A helical minibinder against a Flavobacterium DUF6881 protein

A phenylalanine sits in a loop of this target, a DUF6881 domain-containing protein from Flavobacterium, offering a flat, greasy ring among charged and polar neighbors. The rest of the site mixes aromatic side chains with acidic ones. Every structure here is a model, so read each effect on binding as a prediction and not a measurement.

The target sequence: MKYYKINWTHEFIEEPFLVFIEINENGFEEKKIEFYKDSVIKIASNDFERETFLNPDKFYIEDYNYQSYKERISAVEISKIYFNMEWEKAIHMQCTNMPL

The starting binder, 69 residues long: NPIPPPLLLLRLIKQKIHKIKKLIEELIESGKDSEAVEEYKKDLKERLIEYEERLEKYEKFYKEVIKHQ

In silico complex, binder last:
């Protein structure tokens, strides 16, 4: 498993500005946390896809390090511990906002 | 390169649309019709409409970027 933190600057209020992903050894997303403006957090996993969705295609880090007109994105590898802390926080927030 | 690569935004929203369509198809083929499954299917269809509207908006934005290069 590999873990990434993605910072994303763009002009579209509907899209996330910060994303955390867990990538399996085949290069596919297993877990994702998306941070939106107004403190909205959306999560996805293989067991839960409702507010946001796992990318069906392979992850290539080269796709996530560029700057263009009105869009800047950077991805860095992070530790499993750092990702798991963010994941547990996001799960806790989802449980308190969406009872069973 | 006088034409920038496609916005990552366009590619990612298309991938989400593809994923949602696949999930809806799998639910329909399953034949399940419980209240929870119908609510989930409804949520997916609403999200699909939302994302398709975003795709149209983003495609217009991308066309304007190309036109002004």
């Amino acid at each position: 498993m590999k873990y990434y933190k993605i910072n994303w600057t763009h002009e579209f209020i509907e899209e996330p500005f910060l994303v955390f992903i867990e990538i399996n050894e085949n290069g596919f997303e297993e877990k994702k946390i998306e941070f939106y403006k107004d403190s909205v957090i959306k999560i996805a996993s293989n067991d839960f896809e409702r507010e946001t969705f796992l990318n069906p295609d392979k992850f290539y880090i080269e796709d996530y390090n560029y700057q263009s007109y009105k869009e800047r994105i950077s991805a860095v590898e992070i530790s499993k511990i750092y990702f798991n802390m963010e994941w547990e926080k996001a799960i806790h927030m989802q449980c308190t906002n969406m009872p069973l | 390169n006088p034409i920038p690569p496609p916005l990552l935004l366009l590619r990612l929203i298309k991938q989400k649309i593809h994923k949602i369509k696949k999930l809806i198809e799998e639910l329909i083929e399953s034949g399940k019709d419980s209240e929870a499954v119908e609510e989930y299917k409804k949520d997916l269809k609403e999200r699909l409409i939302e994302y398709e509207e975003r795709l149209e908006k983003y495609e217009k934005f991308y066309k304007e970027v190309i036109k002004h290069q």

The binder has two helices and a proline-rich N-terminal loop. Its Ile20, Leu23 and Leu44 gather around that target ring, Phe53. The start of its first helix meets the target's Trp8, Phe12 and Tyr66, while its second helix runs past the target's Glu14 and Glu15. Each mutant is made from, and compared with, the best design so far, which I'll call the working design.

Here's what Arg54 to Asn, in the second helix, does to the starting binder: it sharply lowers predicted affinity. The arginine forms a salt bridge with the target's Glu15, rests against Glu14 and hydrogen bonds to its backbone. Asparagine, short and neutral, holds no lasting contact, and the binder docks differently. Reach and positive charge both seem to matter beside this acidic loop.

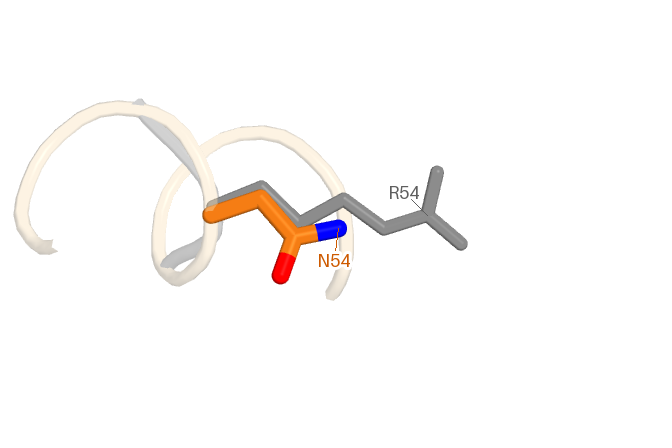
Arg54 to Asn, with the old binder laid onto the new pose, the old side chain gray and the new one orange; target residues would be blue, but none is close enough to draw. In every panel, a dashed line is a polar contact in that particular model; the text counts only contacts that most of the models share.

Leu8 to Arg, at the start of the first helix, sends predicted binding up. Leucine lies against the target's Tyr64, Tyr66 and Ile73. Arginine keeps the latter two, presumably through its aliphatic stem, and the backbone hydrogen bond switches from target Tyr66 to Glu71. The binder's Leu7 also gains target Phe12 as its Lys57 lets go. A positive tip probably suits the acidic surroundings. This becomes the working design.

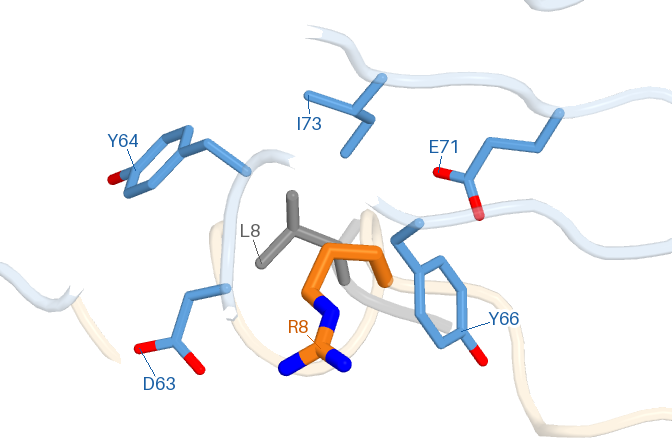
Leu8 to Arg, with target Asp63, Tyr64, Tyr66, Glu71 and Ile73.

With Leu23 to Arg and Arg54 to Asn together, the binder likely ranks far below the working design. Leu23, in the first helix, normally covers the target's Glu49 and Phe53, but this mutant has no reliable docking to inspect. Losing Arg54 is damaging by itself, so we can't judge Arg23 separately.

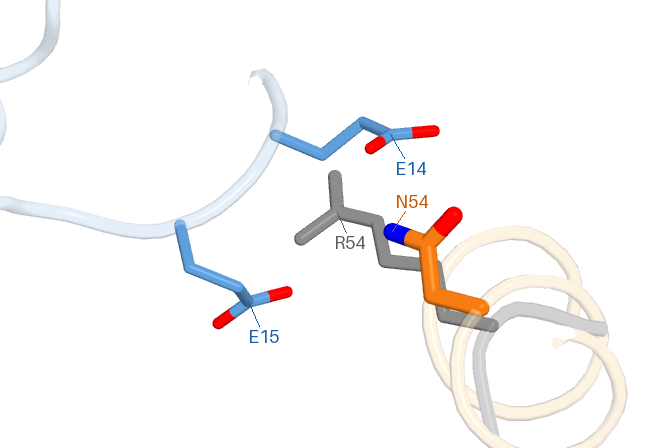
Arg54 to Asn, with the mutant laid onto the earlier design's pose beside target Glu14 and Glu15.

The mutant pairing Lys41 to Leu with Arg54 to Asn is predicted to bind much worse. Lys41, in the second helix, has no regular partner on the target, and the model cannot place the new binder with confidence. Whatever leucine does there, it doesn't make up for the missing arginine.

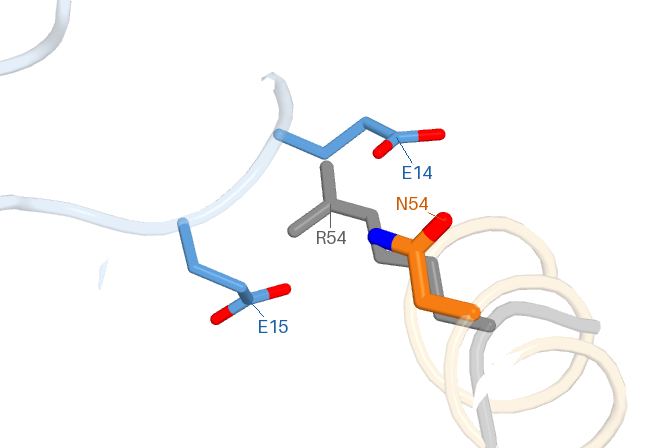
Arg54 to Asn in this double mutant, laid onto the earlier design's pose near target Glu14 and Glu15.

Lys19 to Ile, in the first helix, cuts predicted affinity steeply. The lysine lies across the target's Phe53 and Pro56, pairs with Glu49 and hydrogen bonds to the backbone of Leu54. With isoleucine, no convincing pose emerges. It could supply the greasy surface, but has no amino group for the polar partners, which is the likely problem.

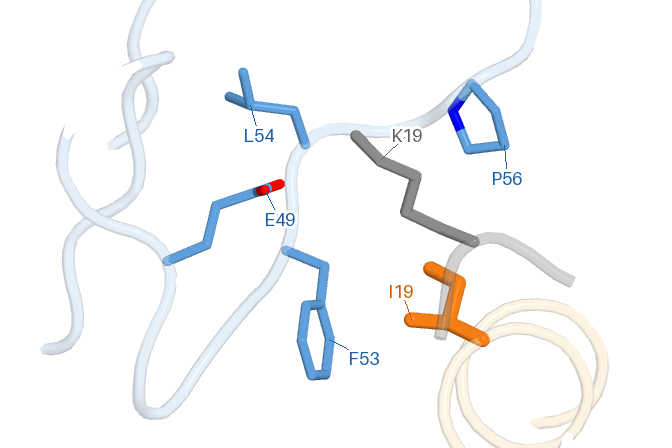
Lys19 to Ile, with target Glu49, Phe53, Leu54 and Pro56.

Pro6 to Gln, in the N-terminal loop, brings predicted binding down. Glutamine keeps the backbone hydrogen bond to target Tyr66 and even packs against that residue. But the binder's Leu7 comes off target Phe12 and Glu71, and its Arg8 off Tyr66. Proline restricts the backbone, so its job may be to hold its neighbors in place.

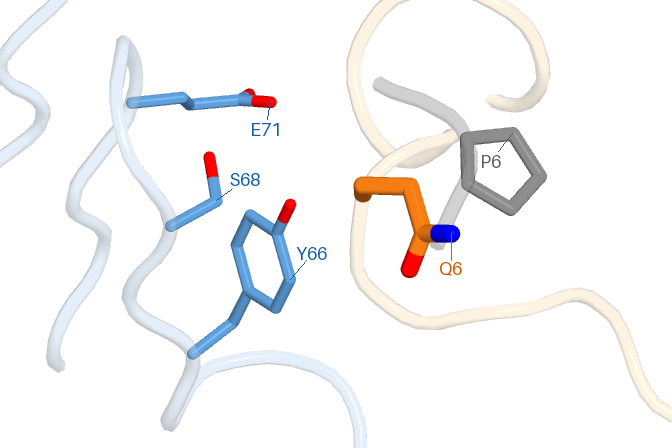
Pro6 to Gln, with target Tyr66, Ser68 and Glu71.

With Arg54 to Asn alone, now on the Arg8 background, the binder likely ranks far below the working design. The arginine's grip on target Glu14 and Glu15 is given up, and the docking becomes uncertain. The gain in the first helix apparently can't cover that loss.

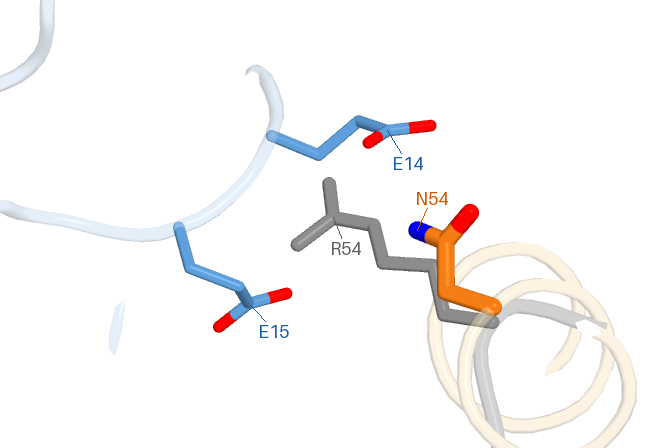
Arg54 to Asn, with the mutant superposed on the earlier design's pose next to target Glu14 and Glu15.

The Arg47 to Met mutant is expected to bind the target better. Arg47, in the second helix, leans on the target's Phe53. Methionine does too, and adds packing against Glu51. Elsewhere the binder's Phe61 picks up target Tyr69, though its Tyr51 loses hold of Glu51 and Phe53. The arginine has no salt bridge to surrender, so a flexible, nonpolar side chain may simply suit the ring better. Met47 joins the working design.

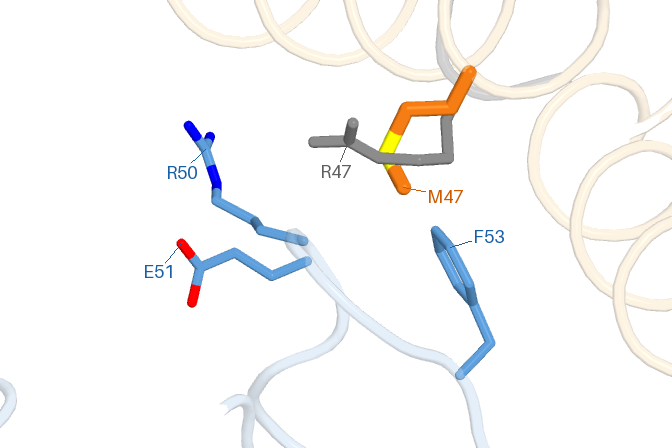
Arg47 to Met, with target Arg50, Glu51 and Phe53.

Here's what Lys16 to Glu does: it lowers predicted affinity a great deal. From the first helix, the lysine makes a salt bridge to Glu34 on a target strand. The mutant has no dependable pose, and the natural inference is that reversing the charge turns attraction into repulsion.

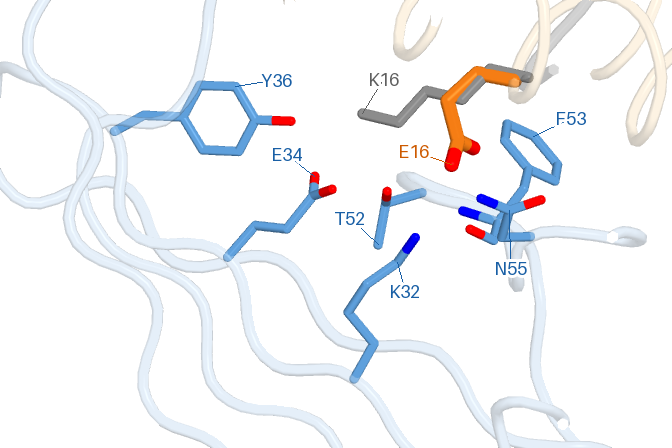
Lys16 to Glu, with the mutant laid onto the earlier design's pose among target Lys32, Glu34, Tyr36, Thr52, Phe53 and Asn55.

For Arg11 to Tyr, also in the first helix, predicted binding is down. The position trades a salt bridge with target Asp63 for a hydrogen bond to Asp57. The binder's Arg8 takes up Asp63, but its Pro5 and Pro6 lose their backbone hydrogen bonds to target Ser68 and Tyr66, and Leu7 leaves Phe12. A neutral ring seems a poor exchange for a positive charge here.

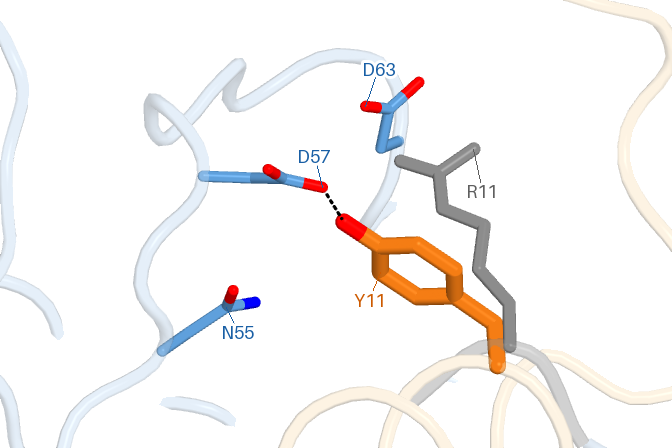
Arg11 to Tyr, with target Asn55, Asp57 and Asp63.

With Lys16 to Arg, the binder likely ranks below the working design. Arginine keeps the bridge to target Glu34, hydrogen bonds to Thr52 and touches Phe53, yet it also comes near the target's positive Lys32. Meanwhile the binder's Pro5 loses target Ser68 and its Leu23 loses Glu49. Repulsion or extra bulk may outweigh the new contacts, so the right charge alone isn't enough.

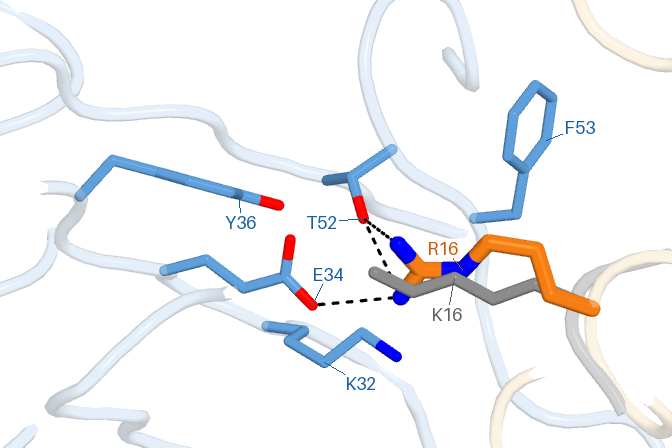
Lys16 to Arg, with target Lys32, Glu34, Tyr36, Thr52 and Phe53.

The mutant carrying Leu9 to Ala and Arg11 to Lys, both in the first helix, is predicted to bind better. Alanine gives up leucine's contact with target Glu15 but still meets Trp8 and Phe12 and keeps the backbone hydrogen bond to Glu71. Lysine preserves the bridge to Asp63. The binder's Tyr51 returns to target Phe53, and its Phe61 reaches Glu11. Smaller side chains may let the helices settle more snugly, though we can't credit either mutation individually. Both enter the working design.

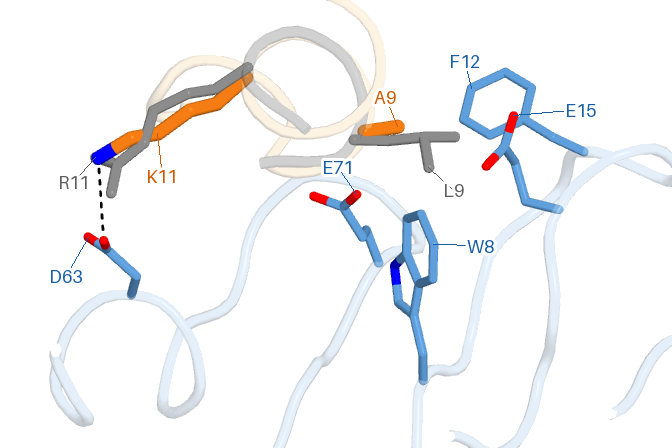
Leu9 to Ala and Arg11 to Lys, with target Trp8, Phe12, Glu15, Asp63 and Glu71.

On this background, Arg54 to Asn causes a large fall in predicted affinity. The arginine still engages target Glu14 and Glu15, and without it the model finds no trustworthy placement. The dependence seems to persist as the surrounding interface changes.

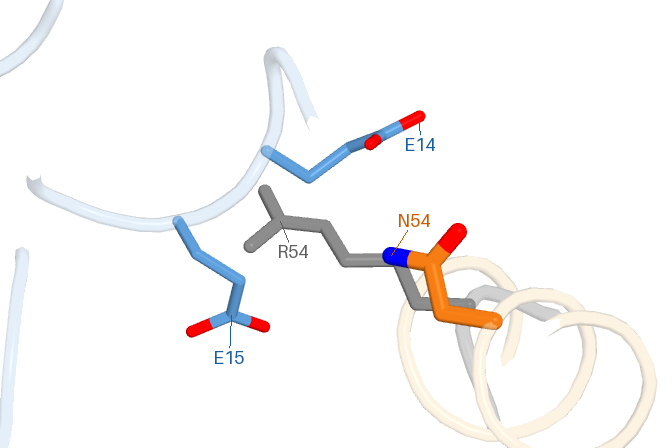
Arg54 to Asn, with target Glu14 and Glu15.

Leu7 to Val in the loop, plus Phe61 to Leu in the second helix, takes predicted binding far down. Leu7 packs against target Phe12 and Glu71, whereas valine moves to Tyr66 and makes a backbone hydrogen bond to Glu71. Phe61 spans target Glu11, Phe12 and Tyr69, but leucine only grazes Phe12. The binder's loop rearranges, putting Ile3 and Pro6 on Phe12 and breaking its backbone bonds to Tyr66 and Ser68. Either mutation could be responsible.

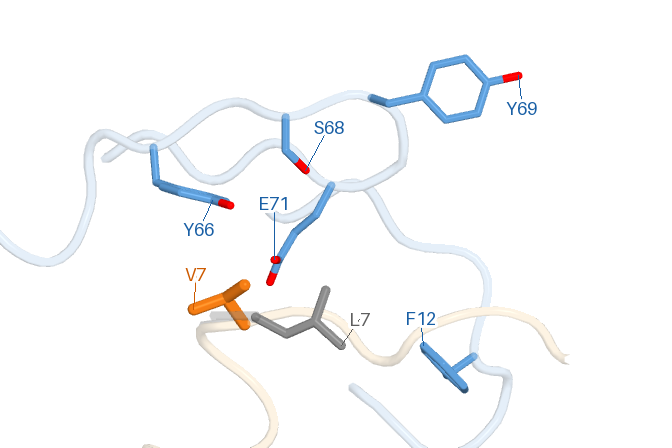
Leu7 to Val, with target Phe12, Tyr66, Ser68, Tyr69 and Glu71.

With Lys19 to Tyr and Phe61 to Tyr, the binder likely ranks far below the working design. Tyr19 still covers target Phe53 and Pro56 but lacks the lysine's links to Glu49 and Leu54, and the binder's Lys16 loses its bridge to Glu34. Tyr61 stays on target Phe12 and Tyr69 and hydrogen bonds to Glu11. Given the isoleucine result, I suspect position 19, although this pair doesn't isolate it.

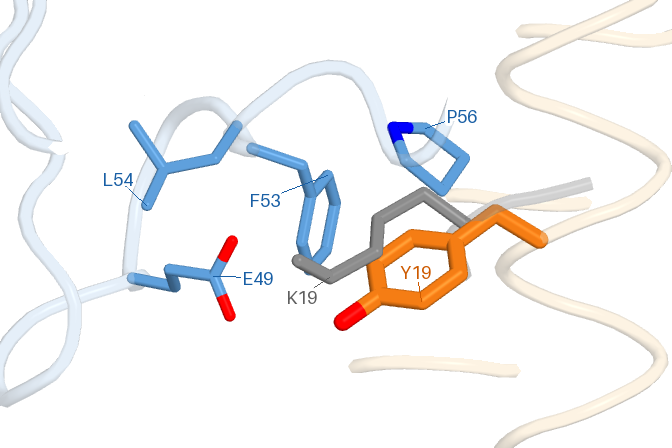
Lys19 to Tyr, with target Glu49, Phe53, Leu54 and Pro56.

The Leu7 to Val mutant, with no other change, is expected to bind much worse. Valine no longer reaches target Phe12 and only brushes Tyr66 and Glu71, while the binder's Pro5 and Pro6 lose their backbone bonds to Ser68 and Tyr66. So this mutation is enough for a large loss without Leu61. A shorter side chain, branched close to the backbone, seems unable to seat the loop.

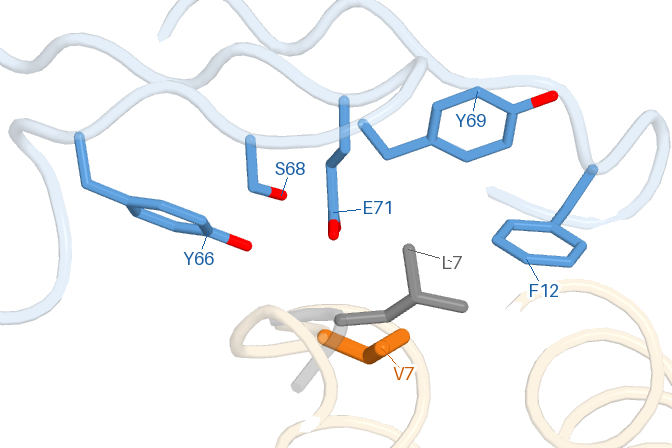
Leu7 to Val as a single mutation, with target Phe12, Tyr66, Ser68, Tyr69 and Glu71.

Here's what Pro6 to Leu and Leu12 to Ala do together: they greatly lower predicted affinity. Leu12, in the first helix, rests on the target's Trp8 and Tyr64, where alanine makes no stable contact. Position 6 swaps its backbone bond to target Tyr66 for packing on Phe12, the binder's Leu7 loses Phe12 and Glu71, and the pose shifts. A looser loop and lost hydrophobic bulk could both contribute.

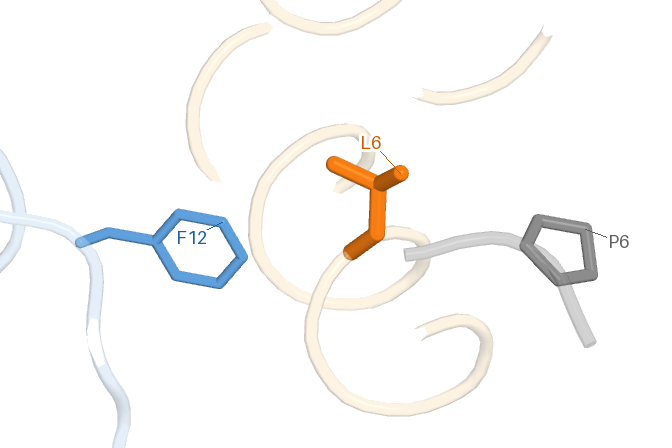
Pro6 to Leu, with the old binder laid onto the new pose beside target Phe12.

Pro6 to Asn leaves predicted binding far down. Like glutamine, asparagine keeps the backbone bond to target Tyr66 and packs against it. Again the losses fall elsewhere: the binder's Pro5 releases target Tyr66 and Ser68, and its Leu12 releases Tyr64. That fits proline shaping the loop, since every replacement tried disturbs its neighbors.

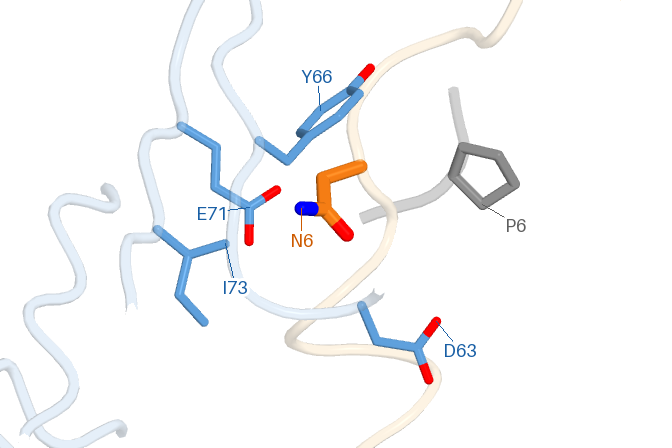
Pro6 to Asn, with the old binder laid onto the new pose near target Asp63, Tyr66, Glu71 and Ile73.

With Leu7 to His and Lys19 to Val, the binder likely ranks far below the working design. Histidine leaves target Phe12 and scarcely meets Glu71. Valine retains target Phe53 and Pro56 but can't make the lysine's polar bonds. The binder's Tyr62 gains target Phe12 and Glu71, yet the loop's backbone bonds to Tyr66 and Ser68 go. Both positions are sensitive on their own, so I can't divide the blame.

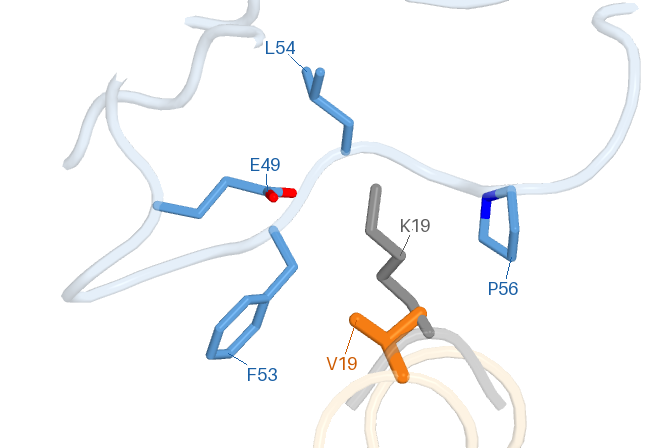
Lys19 to Val, with target Glu49, Phe53, Leu54 and Pro56.

The best design overall carries Leu8 to Arg, Leu9 to Ala, Arg11 to Lys and Arg47 to Met. It is predicted to bind far better than the starting design, with a confidently modeled interface in which Arg8 also forms a salt bridge to target Asp63.

Its sequence: NPIPPPLRALKLIKQKIHKIKKLIEELIESGKDSEAVEEYKKDLKEMLIEYEERLEKYEKFYKEVIKHQ

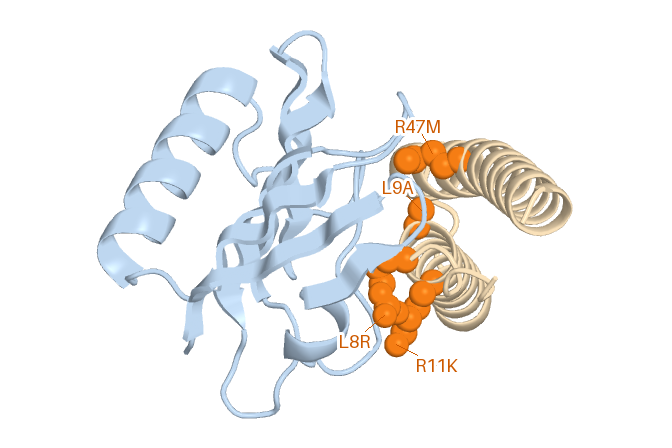
The whole final complex, with the target pale blue, the binder pale orange and the side chains that differ from the start shown as orange spheres.

For this target, the predictions favor positive side chains matched to particular acids: binder Arg54 at Glu14 and Glu15, Lys19 at Glu49, Lys16 at Glu34, and Arg8 and Lys11 at Asp63. Between those pairs they favor nonpolar packing, with the binder's Met47 joining Ile20, Leu23 and Leu44 around target Phe53. The binder's Leu12 covers target Trp8 and Tyr64, and its Phe61 covers Phe12 and Tyr69, though neither was changed alone. At position 9, alanine appears to be enough.

They also favor keeping Pro6 and Leu7 in the binder's loop, where they seem to hold its backbone against the target's stretch from Tyr66 to Glu71. The changes to avoid are shortening Leu7, replacing Pro6, removing the charge at binder positions 11, 19 or 54, and giving position 16 either an acid or the bulkier arginine.